How does an antibody hold a surface where acidic side chains sit among hydrophobic ones, beside a polar loop whose hydrogen bonds to water must be replaced when it is buried? That was the problem posed by this site on bacterial 3-dehydroquinate dehydratase. Every structure and binding effect I describe came from prediction, and none was measured.

The target sequence was: MKKIAILNGPNLDRLGKREPEIYGHTTLADLEASLRAEFASTAELDFFQSNHEGALIDKIAVLADAKFDGIVINGAALTHTSVALRDALAGAHLPTVEVHISNIYKREEFRHTSLTAPIALAVISGLGLEGYFAAIRFLLKR

The starting antibody Fv was: VH: QVQLVQSGAEVKKPGASVKVSCKAFGYTFTDTETHWVRQAPGQGLEWVGWINMFLGVARYAQKFQGRVTMTRDTSISTAYMELSRLRSDDTAVYYCARLSLDLGAGLGSWGQGTMVTVSS VL: DIQMTQSPSSVSASVGDRVTIACQASQYVDIVLNWYQQRPGKAPQLLIYAATSLASGVPSRFSGSGSGTDFTLTINSLQPEDFATYYCQQSLSAPSTFGGGTKLEIK

Modelled complex:
Amino acid sequence: MKKIAILNGPNLDRLGKREPEIYGHTTLADLEASLRAEFASTAELDFFQSNHEGALIDKIAVLADAKFDGIVINGAALTHTSVALRDALAGAHLPTVEVHISNIYKREEFRHTSLTAPIALAVISGLGLEGYFAAIRFLLKR
Amino acid sequence: QVQLVQSGAEVKKPGASVKVSCKAFGYTFTDTETHWVRQAPGQGLEWVGWINMFLGVARYAQKFQGRVTMTRDTSISTAYMELSRLRSDDTAVYYCARLSLDLGAGLGSWGQGTMVTVSS
Amino acid sequence: DIQMTQSPSSVSASVGDRVTIACQASQYVDIVLNWYQQRPGKAPQLLIYAATSLASGVPSRFSGSGSGTDFTLTINSLQPEDFATYYCQQSLSAPSTFGGGTKLEIK
Repeated sequence: MKKIAILNGPNLDRLGKREPEIYGHTTLADLEASLRAEFASTAELDFFQSNHEGALIDKIAVLADAKFDGIVINGAALTHTSVALRDALAGAHLPTVEVHISNIYKREEFRHTSLTAPIALAVISGLGLEGYFAAIRFLLKR
Repeated sequence: QVQLVQSGAEVKKPGASVKVSCKAFGYTFTDTETHWVRQAPGQGLEWVGWINMFLGVARYAQKFQGRVTMTRDTSISTAYMELSRLRSDDTAVYYCARLSLDLGAGLGSWGQGTMVTVSS
Repeated sequence: DIQMTQSPSSVSASVGDRVTIACQASQYVDIVLNWYQQRPGKAPQLLIYAATSLASGVPSRFSGSGSGTDFTLTINSLQPEDFATYYCQQSLSAPSTFGGGTKLEIK
């Protein structure tokens, strides 16, 4: 089975507990359980969330060394600020899809630029949690 | 605009179950929460629970835990609420409503309501 | 659970009057507070979301205010169609609870 990692950046551990006006009420644990159920026979899924830039960078290195088949990443705020995250993804040479739950282009100006998008195969923004499912399906069909 | 159309009125005996459907028209986005709210005759609104239409994850008010099941069929854009072991105090109009994220977690679209009457 | 308390439970008013309806949450709900209008025999309709924002098509005579635990719906210059029951709702956390309602009747 192909191995796909799902990486979530800062504050996504609070999904479903705060800001329901942006993200609704579904939690990160709910999303993970649903993804595991959907892809149980087609992918080995590895989930990682951190509020810490360095922890995400270290995780990406581990995924590269373990020869994962792809990364789905929601960098949250680090999407817009972290050259270090971008460089880690680029150096890993793993197929990567970037996702955002909200449509970031409807939000503040500083969210309109993604430092990680240039290394990704695709960016999915504003499709809610469905974006994670679509990203995994795309990576599996390559 | 999204329209929500619910199944017709039901008359049930105590101890029975009822399953109410709620079909969405004019919107196909499956990452939308469907909420269920009931209103007993002459009374206020009571939240029953919600379901994520895409994931199928549901949460229920404590009062209904163990008696209510919310499901959905994404292929026909339909949510379902099943309430079991009915009692006379379950007599109410049952509404489905759709949460819209661009309306601040407000329930922007409501079904017409389904009257469920529980009597011997 | 977060309890939502509305006051008054009913009010009689005339066309052209200004009416204020209060809603108090038992716990902090930030601005995740919605107002609904329900006419007799009809489903509720969203009136105000995020404490202060008017839903599409809602007349500007409606306004909402507050944050945290204390919220107010104000209707300026009542019209005949405004005679209905009004509900507040917190949507920060499950169960998403409603106030008891305020029935606005013609004097």

I number residues sequentially along each chain. The site ran from a helical stretch carrying P20 and E21, through the loop of H25 and T26, to a helix bearing D30 and S34, and also took in L127 through F133. Each design was compared with the parent sequence, meaning the best one so far.

The first design, N to R at position 52 of VH, was strongly disfavored by the calculation. This CDR-H2 asparagine had hydrogen-bonded to target T26, and with arginine no reliable complex emerged. A long, charged side chain probably could not fit where a short, neutral one had met the loop.

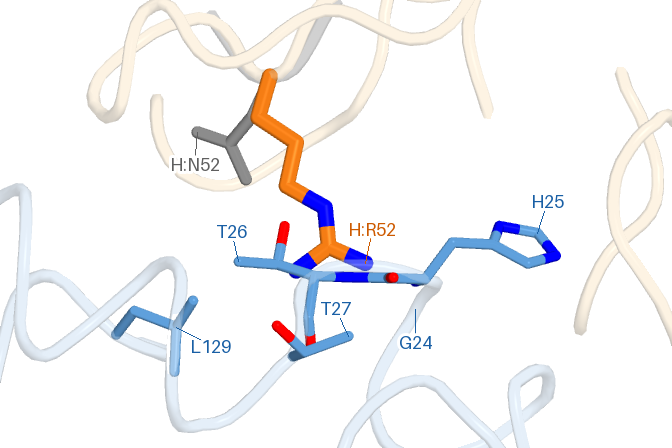
VH N to R at position 52, laid onto the parent's pose, with the old side chain gray, the new one orange, and target G24 through T27 and L129 blue. Here and below, any dashes link polar atoms that lie close in one sampled model; the text follows the consensus of the predictions, so the two can differ.

Changing S to G at position 91 of VL was also strongly disfavored. The CDR-L3 serine had hydrogen-bonded to target H25 through its backbone, and the variant could not be placed with confidence. Glycine keeps those backbone atoms, so the contact alone did not explain this; added flexibility may have unsettled the loop.

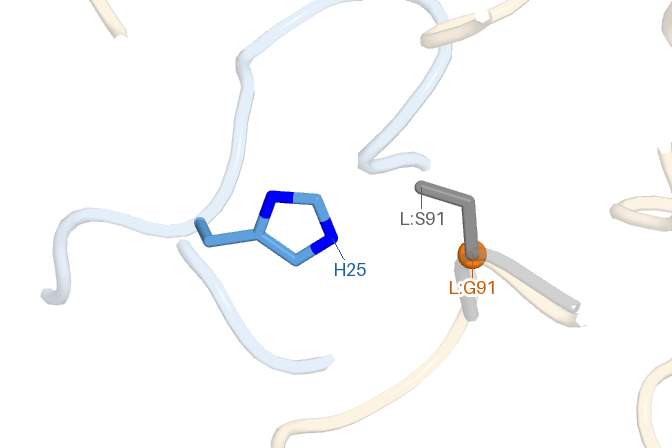
VL S to G at position 91, beside target H25.

The calculation favored D to N at position 31 of VH. In CDR-H1, the aspartate had grazed target L127 through E130, while asparagine brushed only G128 and L129. I infer that removing a negative charge near target E130 eased repulsion with little change in shape. This design became the parent sequence.

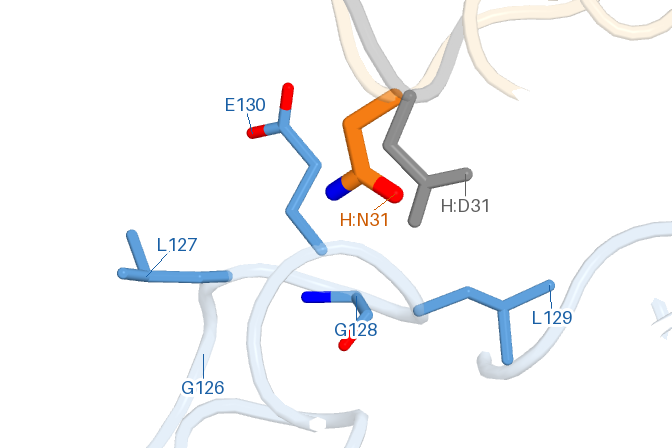
VH D to N at position 31, with target G126 through E130.

An edit of F to I at position 54 of VH was strongly disfavored. The CDR-H2 ring had rested against target E130 and F133, and isoleucine left the binding mode uncertain. Being hydrophobic was evidently not enough, perhaps because a side chain branched near the backbone fitted poorly where a flat ring had lain.

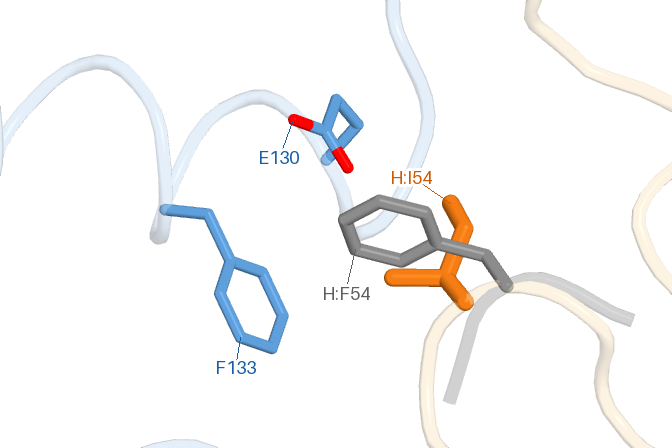
VH F to I at position 54, near target E130 and F133.

The design with W to A at position 50 of VH was heavily disfavored. This CDR-H2 tryptophan had covered target H25 and T26, and no dependable arrangement was predicted without it. A methyl group presumably could not replace the broad surface that the indole offered the loop.

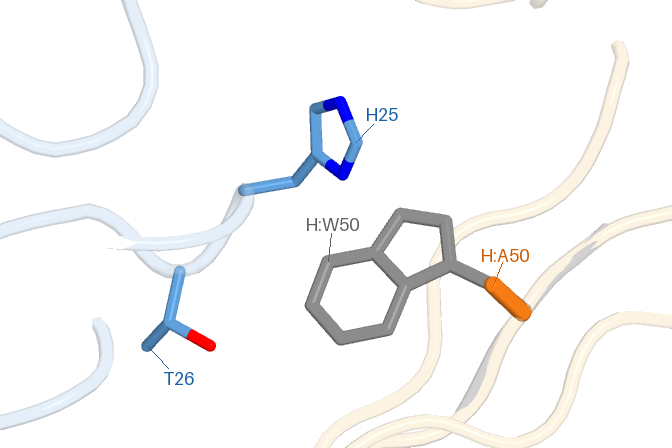
VH W to A at position 50, laid onto the parent's pose, with target H25 and T26.

Next, L to E at position 55 of VH was strongly disfavored by the calculation. In the parent sequence, this CDR-H2 leucine lay against target S34 and F133; the variant gave no trustworthy complex. Burying a carboxylate beside an aromatic ring, with target D30 nearby, was probably costly.

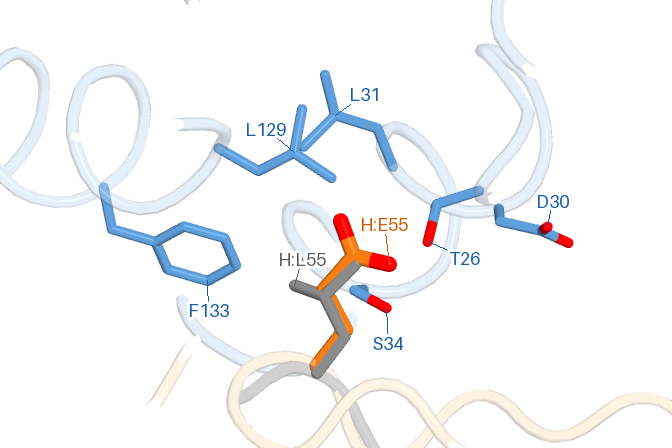
VH L to E at position 55, laid onto the parent's pose, with target residues including D30, S34, L129 and F133.

The calculation was indifferent to A to G at position 105 of VH. The CDR-H3 alanine had leaned on target P20 and E21, whereas glycine only skimmed E21. Meanwhile, VH N31 gained a hydrogen bond to the backbone of target L127, which may have offset the loss. The parent sequence kept its alanine.

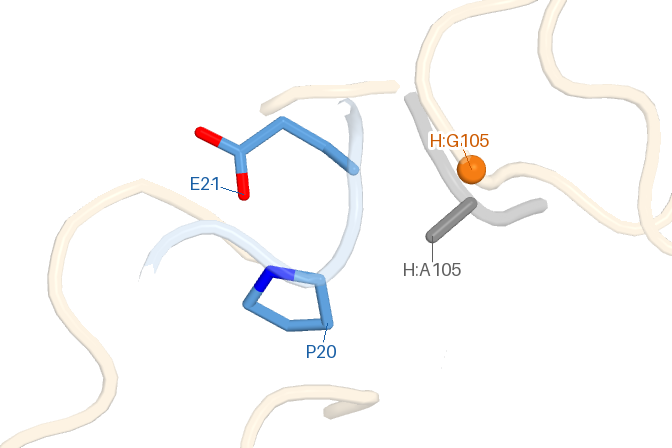
VH A to G at position 105, beside target P20 and E21.

In VL, I to K at position 31 was favored. Neither residue at this CDR-L1 position made lasting contact with the target, and elsewhere VH L55 lost its contact with target S34. The contacts did not explain the gain, although a positive charge might suit a site this acidic. The edit was carried forward.

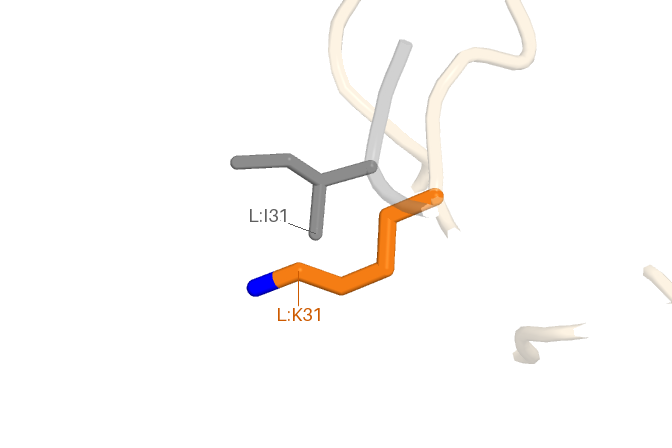
VL I to K at position 31, with no target residue close enough to draw.

Next door, D to E at position 30 of VL came out about even. Neither acid engaged the target steadily, so lengthening the side chain while keeping its charge apparently mattered little. The parent sequence stayed as it was.

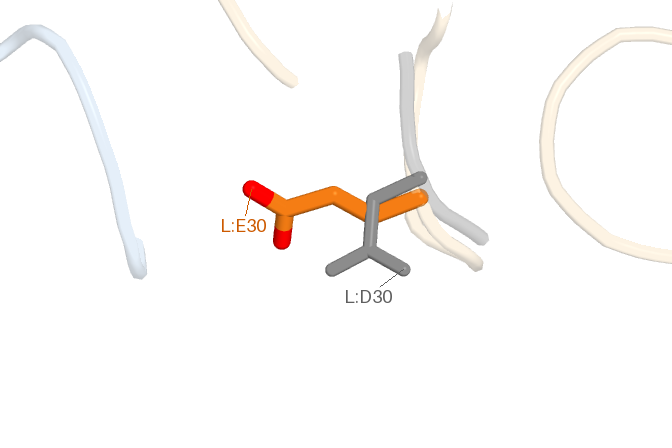
VL D to E at position 30, with no target residue within drawing range.

The design with P to Y at position 95 of VL was favored by the calculation. Neither residue held a steady target contact, but nearby VL S93 gained a backbone hydrogen bond to target H25. Packing was lost between VH W50 and target T26, and between VH L99 and target H25. Replacing proline may have let CDR-L3 settle differently against the histidine. This became the parent sequence.

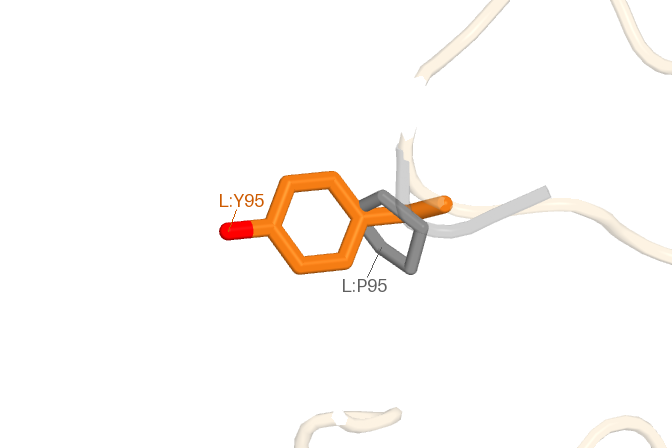
VL P to Y at position 95, with no target residue near enough to show.

Back in VH, F to N at position 54 was disfavored. Asparagine exchanged the ring's packing against target E130 and F133 for a hydrogen bond to E130, and VH L55 regained target S34. The small amide found a polar partner, but that apparently did not repay the lost aromatic surface.

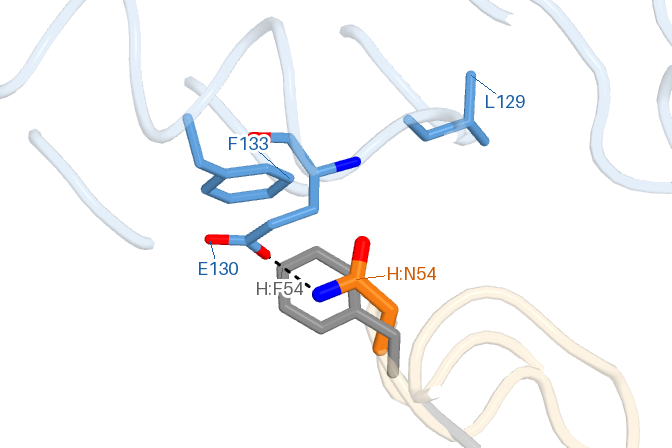
VH F to N at position 54, with target L129, E130 and F133.

The calculation also disfavored L to G at position 101 of VH. The CDR-H3 leucine had pressed against target E21, while glycine made no persistent contact, and VH A105 came away from target P20. A new salt bridge between VH D102 and target K106 seemed insufficient to make up for that packing.

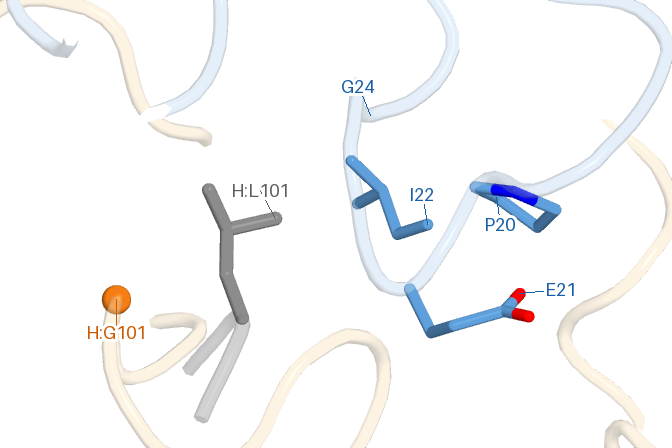
VH L to G at position 101, with target P20, E21, I22 and G24.

Changing E to N at position 33 of VH was strongly disfavored. This CDR-H1 glutamate had lain against target H25 and hydrogen-bonded to both its backbone and its side chain. Asparagine kept none of this, probably because it was shorter and uncharged. The losses spread, as VH N31 stopped packing against target G128 and VH N52 lost its hydrogen bond to target T26.

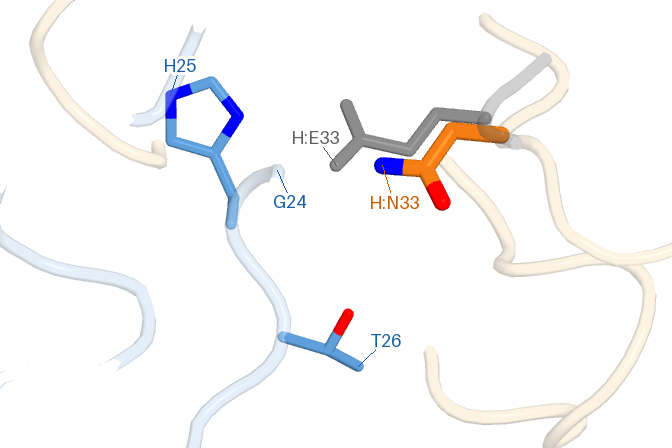
VH E to N at position 33, beside target G24, H25 and T26.

Another design, E to K at position 33 of VH, was heavily disfavored too. Where glutamate had gripped target H25, lysine yielded no credible bound structure. Lysine has length, but its ammonium group cannot accept hydrogen bonds, so the two variants together suggested a need for a carboxylate with enough reach.

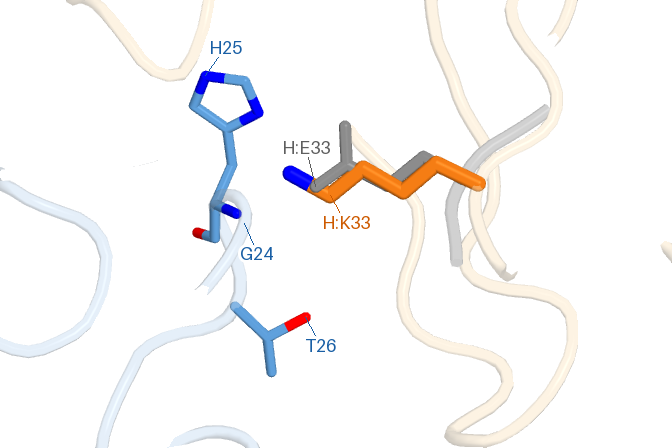
VH E to K at position 33, laid onto the parent's pose, with target G24, H25 and T26.

The edit of R to H at position 59 of VH was disfavored by the calculation. A salt bridge from this CDR-H2 position to target D30 became a hydrogen bond, and packing shifted around VH N31, W50 and L55. Histidine, shorter and mostly neutral, was probably a poorer partner for the aspartate.

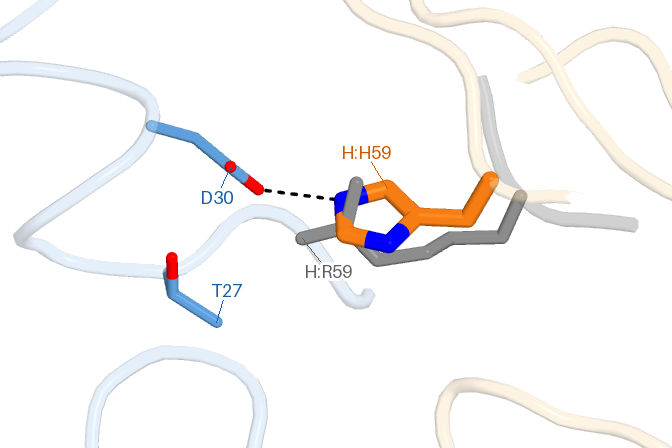
VH R to H at position 59, near target T27 and D30.

In CDR-H3, G to D at position 104 of VH was disfavored. Glycine had lightly touched target E21, and aspartate made no stable contact. VH L101 moved from target E21 to G24, while VH A105 lost target P20. Repulsion from E21, or the loss of glycine's backbone freedom, may have displaced the loop.

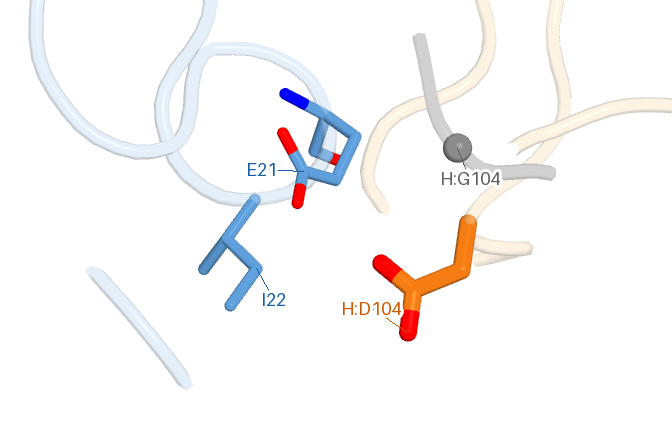
VH G to D at position 104, with the parent laid onto the new pose, beside target E21 and I22.

The best design overall combined D to N at position 31 of VH, I to K at position 31 of VL, and P to Y at position 95 of VL. The calculation strongly favored it over the start, and its interface was predicted with confidence.

Its sequence was: VH: QVQLVQSGAEVKKPGASVKVSCKAFGYTFTNTETHWVRQAPGQGLEWVGWINMFLGVARYAQKFQGRVTMTRDTSISTAYMELSRLRSDDTAVYYCARLSLDLGAGLGSWGQGTMVTVSS VL: DIQMTQSPSSVSASVGDRVTIACQASQYVDKVLNWYQQRPGKAPQLLIYAATSLASGVPSRFSGSGSGTDFTLTINSLQPEDFATYYCQQSLSAYSTFGGGTKLEIK

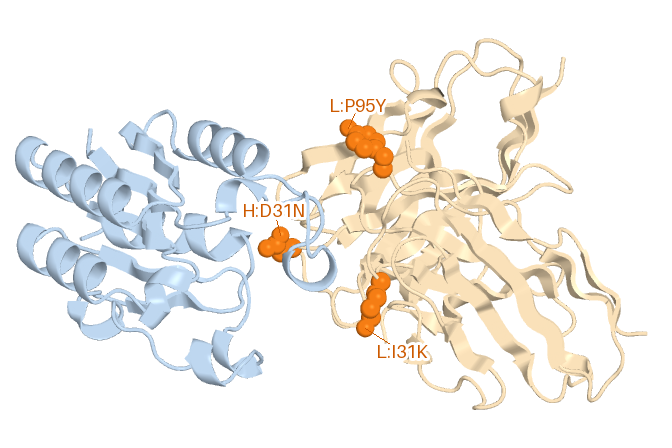
The whole final complex, with the target pale blue, the binder pale orange, and side chains that differ from the start as orange spheres.

So what did this target want? The predictions favored surrounding target H25 with a glutamate at VH 33, a broad aromatic ring at VH 50, and backbone hydrogen bonds from VL S91 and S93, while a small amide at VH 52 met target T26. Around target F133, they preferred a flat ring at VH 54 and a hydrophobic leucine at VH 55. They also favored arginine at VH 59 opposite target D30, and leucine at VH 101 against target E21. At the margins, they preferred a neutral amide at VH 31, along with lysine at VL 31 and tyrosine at VL 95, both of which seemed to act indirectly.

The things to avoid, by the same predictions, were acids at VH 31, 55 or 104, long cations at VH 33 or 52, smaller side chains at the main contact positions, and glycine at VL 91 or VH 101.